# Reshaping a minibinder against the PA14 domain of beta-glucosidase K

The target was the PA14 domain of probable beta-glucosidase K from Emericella nidulans: EGQPGLRMRFYREPPSVKERRVVEETILQESSWQLMGFSNPQLDRLFYADIEAELIAPATGPFEFGLAVYGSGSLFIDDQLIIDNTTVQRGGNFFFGKGTREEKATVDLVKGQLYKIRVEFASGPSSKLMKPGVVNFGGGAGRLGMVQAIDPELAIARAV

The starting design was a 64-residue minibinder: SIKLISPEAFDAFIAEGRRLIRKYEAKLAKGGLSKAEAADLRDKVRSIRDELRITKRLYRREQQ

The target site combined strand residues, including E24, T26 and S32 to L35, with loops bearing E30, M36 and the aromatic run F94, F95 and F96. The binder's N-terminal loop made backbone hydrogen bonds to target M36, while its two helices gathered around target F96. Farther along helix 2, arginines paired with target E30.

All structures and binding outcomes here were a model's predictions, not measurements. Each round altered the working design, meaning the best design so far. Below, residues belong to the binder unless labelled as the target's.

## Round 1: G17I/D43L

Versus the starting design, G17I/D43L was predicted to bind worse and was dropped. In helix 1, I17 pressed against target F96, which glycine had only grazed, but E16 and L20 lost that ring and F13 lost target F95. The added bulk may have displaced its neighbours, although L43 in helix 2 also gave up a faint contact with target N93.

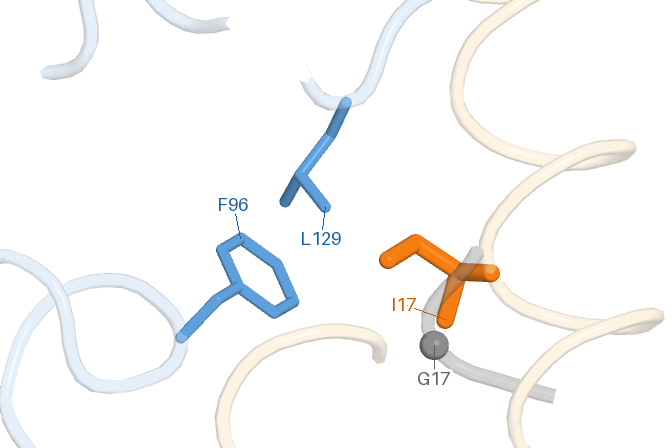
G17I beside target F96 and L129, with the old side chain gray, the new one orange and target residues blue. Throughout, dashed lines are the polar contacts of just the one model drawn; the description keeps to bonds found in a majority of the models.

## Round 2: A9I/D43T

The prediction for A9I/D43T was affinity-neutral, so the starting design stayed. I9 in helix 1 kept alanine's contact with target M36 and added target F137, while position 43 remained marginal. The extra hydrophobic contact brought no net benefit in this pair.

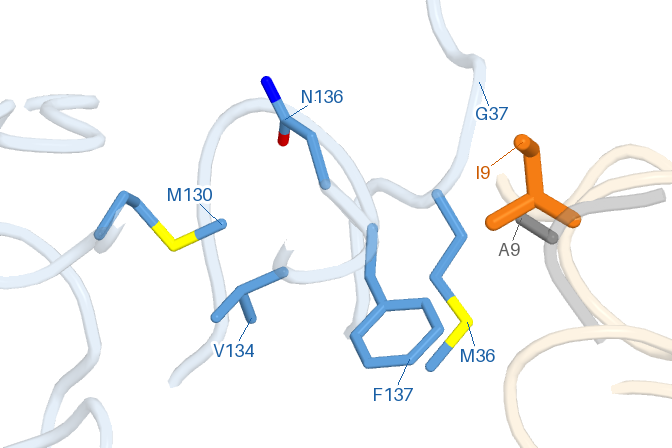
A9I among target M36, G37 and F137.

## Round 3: K3L/R57D

Between K3L/R57D and the working design, predicted binding heavily favored the working design. The variant could not be placed reliably on the target. Loop residue K3 had only brushed target F38, whereas R57 in helix 2 had formed a salt bridge with target E30. Turning that attraction into repulsion was a plausible cause, though it was not isolated.

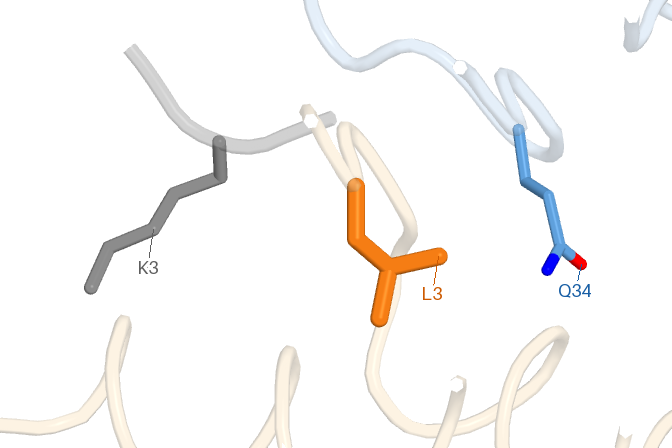
K3L near target Q34, with the old binder laid onto the new pose.

## Round 4: A12E/I54Y

Variant A12E/I54Y showed a loss in computed affinity and was set aside. E12 in helix 1 reached target F137, where alanine had lacked a steady partner. Y54 in helix 2 leaned on target R143, which isoleucine had merely skimmed. Meanwhile L58 traded target E30 and S32 for W33, so the new contacts may have come with a less favorable fit nearby.

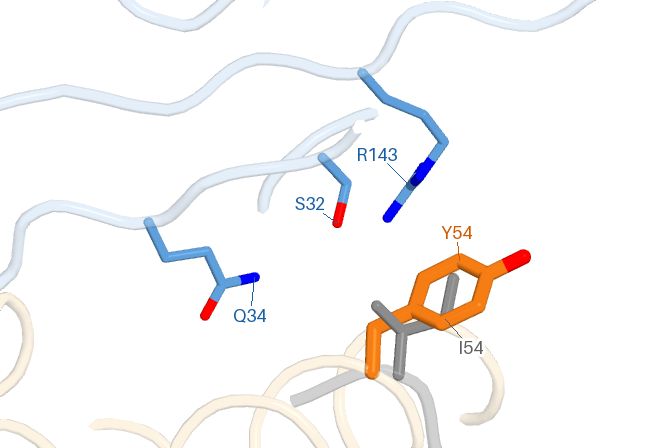
I54Y beside target S32, Q34 and R143.

## Round 5: S6M/K44H/T55Q

Versus the working design, S6M/K44H/T55Q was predicted to bind far worse and was discarded. M6 preserved the loop's contacts with target M36 and G37, and H44 sat more firmly against target N93 than lysine had. In helix 2, Q55 still touched target Q34 but lost threonine's hydrogen bond to it. Glutamine may have been too long, though any of the substitutions could have contributed.

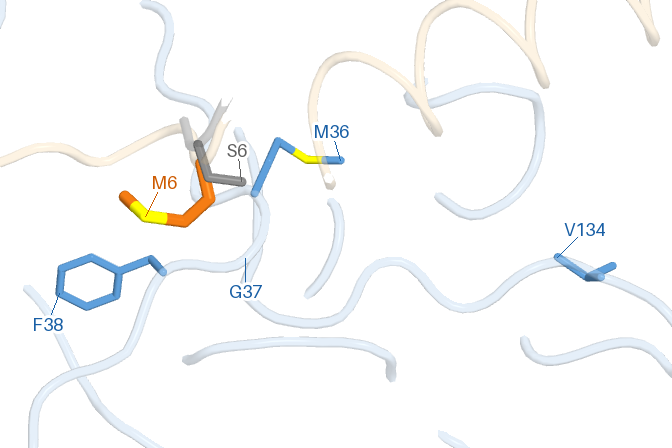
S6M alongside target M36, G37 and F38.

## Round 6: I48A/E51D

The prediction for I48A/E51D was affinity-enhancing, and this helix 2 variant became the working design. E51 had lain across the aromatic loop, hydrogen-bonding to target Q34 and forming a salt bridge with target R143. The shorter D51 exchanged those polar links for hydrogen bonds to the backbone of target F95 and F96. A48 retained isoleucine's contact with target F96, and S47 settled against target N93.

A short carboxylate can accept bonds from backbone amides while giving up little flexibility, and alanine may have made room for it. Neither substitution was tested alone.

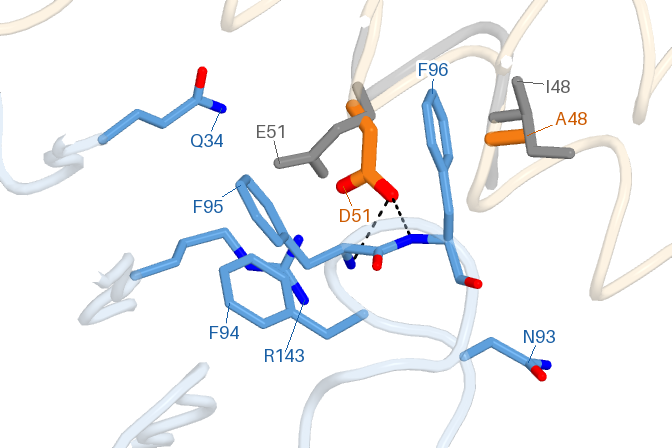
I48A/E51D with target Q34, N93 to F96 and R143.

## Round 7: I2N/R61N

I2N/R61N tied with the working design in predicted binding and was not kept. I2 had rested on target E24 and T26, while N2 hydrogen-bonded to target E24 and the backbone of target S39. Late in helix 2, N61 gained a hydrogen bond to target Q29 but lost arginine's salt bridge to target E30. Gains and losses may have cancelled.

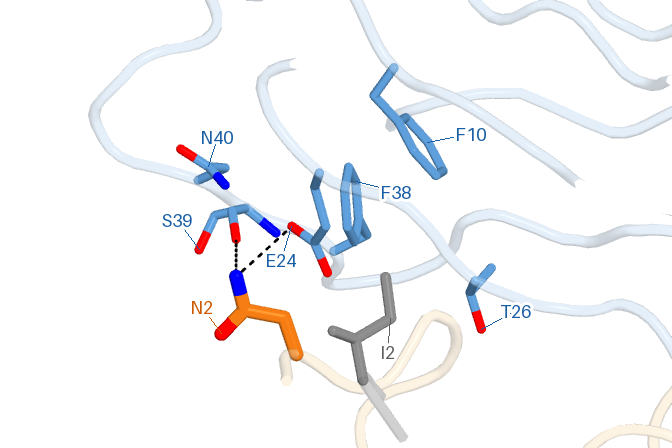
I2N near target E24, T26 and S39.

## Round 8: L4M/D51F/T55K

Variant L4M/D51F/T55K showed a large loss in computed affinity and was rejected. No trustworthy binding arrangement emerged, leaving only the old contacts as clues. L4 had nestled against target L35 and F38, and T55 had hydrogen-bonded to target Q34. A phenylalanine side chain could not reproduce D51's bonds to the target backbone, one likely liability among these changes.

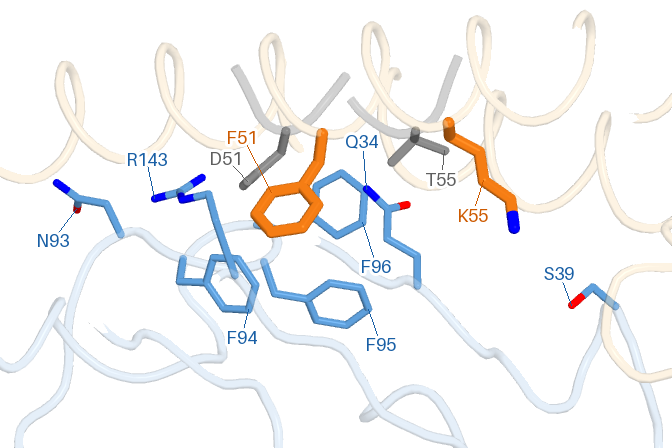
D51F/T55K with target Q34, F94 to F96 and R143.

## Round 9: I2P/T55A

Versus the working design, I2P/T55A was predicted to bind about equally well, so nothing was carried forward. P2 covered target E24 and T26 as isoleucine had. A55, lacking a hydroxyl, lost the hydrogen bond to target Q34, while D51 gained packing against target F95. That hydrogen bond appeared dispensable in this combination.

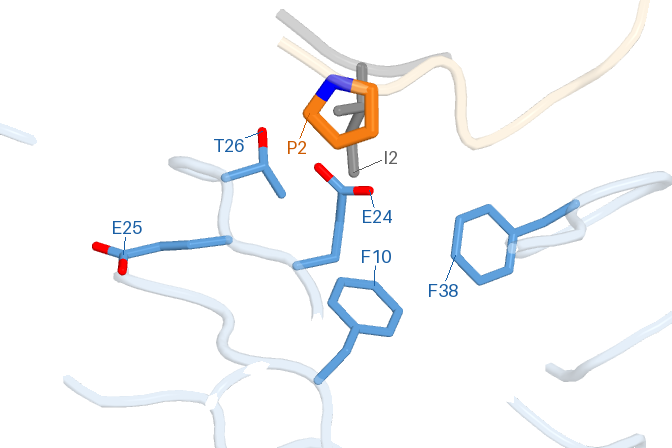
I2P beside target E24, E25 and T26.

## Round 10: I2P/T55S

The prediction for I2P/T55S was affinity-enhancing, and both substitutions entered the working design. P2 again lay against target E24 and T26, and D51 again picked up target F95, but S55 preserved the hydrogen bond to target Q34.

Only that hydroxyl separated this variant from the previous one, suggesting that the bond helped. Serine's merit over threonine was less certain, because proline arrived with it.

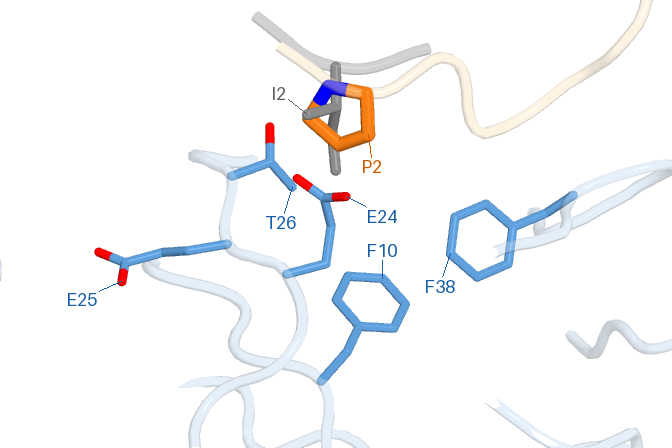
I2P with target F10, E24, T26 and F38.

## Round 11: E16Y/D51L

Between E16Y/D51L and the working design, the predicted advantage stayed with the working design. Y16 in helix 1 kept glutamate's contact with target F96 and added target F137. L51 still lay against target F95 and F96 but could not hydrogen-bond to their backbone. Despite its aromatic surroundings, position 51 seemed to need a polar group, although Y16 could also have been costly.

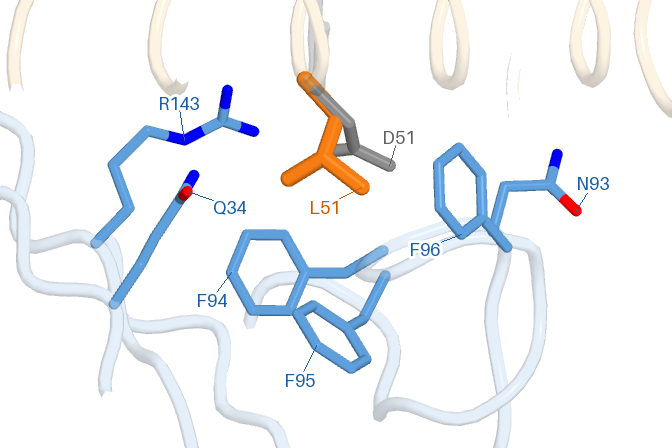
D51L beside target F94, F95 and F96.

## Round 12: I54T/K56I/Q63N

Variant I54T/K56I/Q63N showed a slight gain in computed affinity and became the working design. All three positions lay in helix 2. T54 stayed at the fringe of target S32 and Q34 and lost isoleucine's glancing contact with target R143. Positions 56 and 63 had no stable target partner before or after. The contacts did not explain the gain.

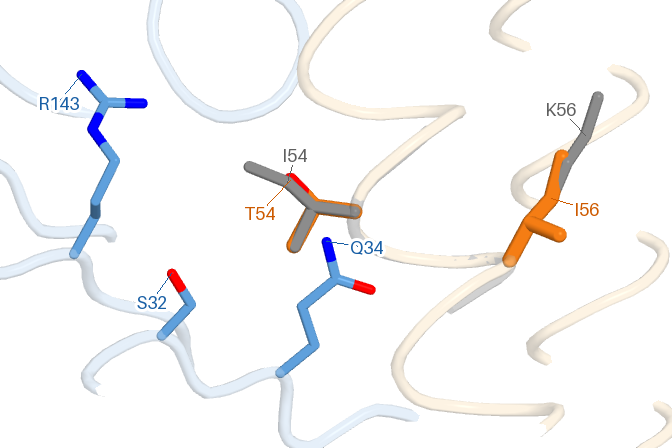
I54T/K56I with target S32, Q34 and R143.

## Round 13: G17W/K44Y/T54N

Versus the working design, G17W/K44Y/T54N was predicted to bind far worse and was dropped. Its placement was too uncertain to interpret. G17, K44 and T54 had made only light contact, near target F96, N93 and Q34 respectively. Tryptophan may have crowded position 17, as suspected for isoleucine, but neither was tried alone.

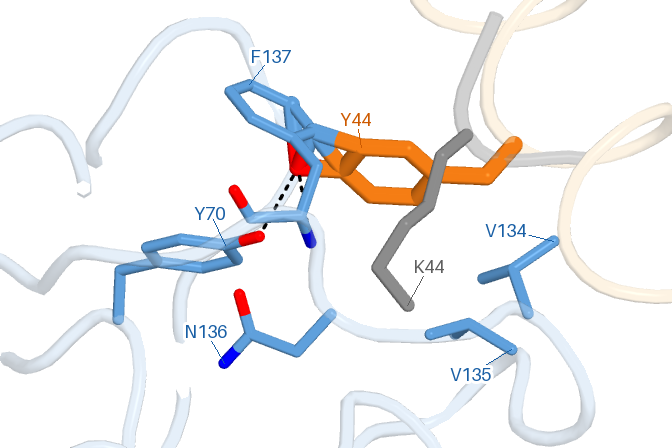
K44Y with target Y70, V135 and F137, the old binder superimposed on the new pose.

## Round 14: L58Y/R61Q

The prediction for L58Y/R61Q was strongly affinity-reducing, and the working design stood. L58 in helix 2 had fitted against target E30, W33 and Q34. Tyrosine instead rested on target S32 and hydrogen-bonded to the backbone of target E30 and S32. Q61 lost the salt bridge to target E30 and most contact with target Q29. Since losing that bridge had been tolerated in round 7, suspicion fell more on Y58.

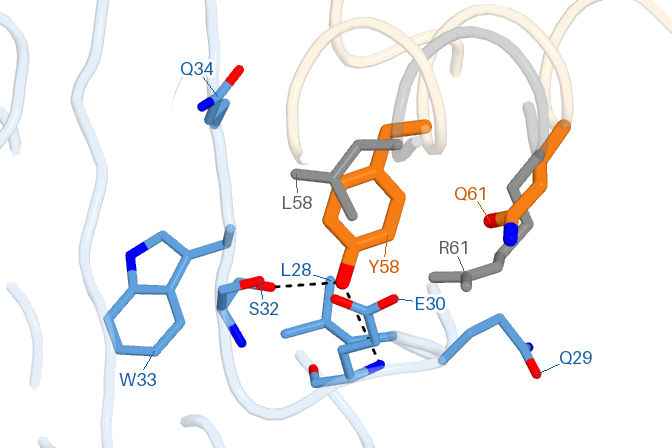
L58Y/R61Q beside target Q29, E30 and S32 to Q34.

## Round 15: I5S/A12W

Against I5S/A12W, the working design held the predicted advantage and was retained. Loop residue S5 gained hydrogen bonds to the backbone of target Q34 and M36 but lost isoleucine's packing against the former. W12 reached target V135 and F137, where alanine had made little contact, while E16 and A48 lost target F96. The additions may not have repaid the disturbed central packing.

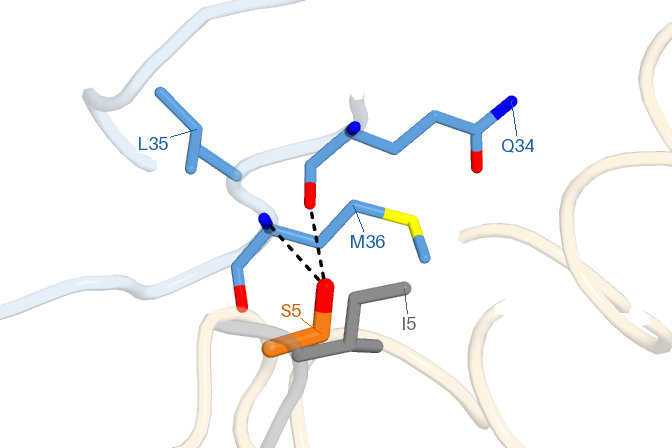
I5S alongside target Q34, L35 and M36.

## Round 16: P2H/T54Q/R57Q

Variant P2H/T54Q/R57Q showed a large loss in computed affinity and was not kept. H2 left target T26, spread over target F38 to P41 and hydrogen-bonded to target E24 and N40. Previously marginal, position 54 now hydrogen-bonded to target E30, but Q57 lost its salt bridge to that residue and L58 lost contact with it. As in round 3, removing R57 was a plausible but unisolated cause.

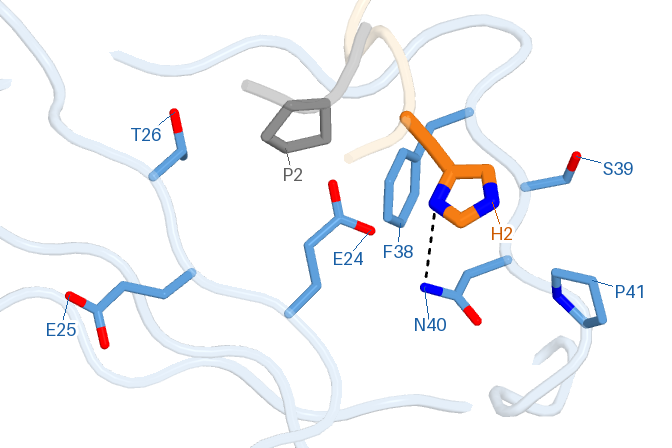
P2H among target E24, T26 and F38 to P41.

## The final design

The best design came from round 12 and carried I2P/I48A/E51D/I54T/T55S/K56I/Q63N. It was predicted to bind far better than the start, with a confidently modelled interface.

Its sequence was: SPKLISPEAFDAFIAEGRRLIRKYEAKLAKGGLSKAEAADLRDKVRSARDDLRTSIRLYRRENQ

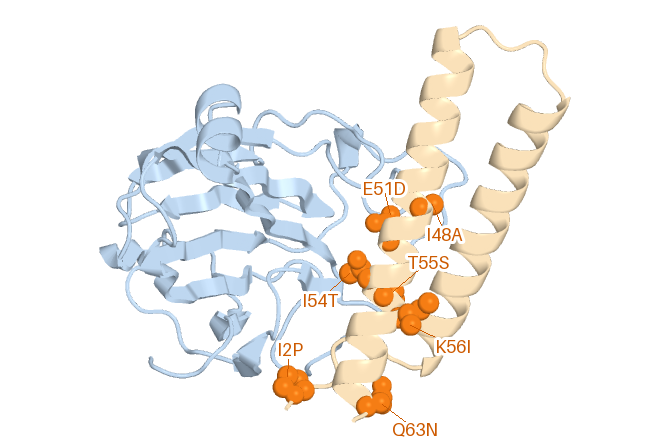
The final complex, with the target pale blue, the binder pale orange and side chains that differ from the start as orange spheres.

## What this target wants from a binder

The predictions favored a close fit around target F96, supplied by F13, E16, L20, A48 and L52, with a short carboxylate at 51 bonding to the target loop's backbone. They also favored a small hydroxyl at 55 for target Q34, arginine at 57 for target E30, and leucine at 58. Hydrophobic L4 and I5, with backbone bonds from L4 and S6 to target M36, held the binder's N-terminal loop. Positions 2 and 61 appeared more tolerant.

The predictions disfavored variants with bulk at 12 or 17, hydrophobic residues at 51, long side chains at 55, tyrosine at 58 or no arginine at 57, though each warning rested on combined substitutions. Extra contacts at the rim generally brought no predicted benefit when central packing or polar anchors were lost.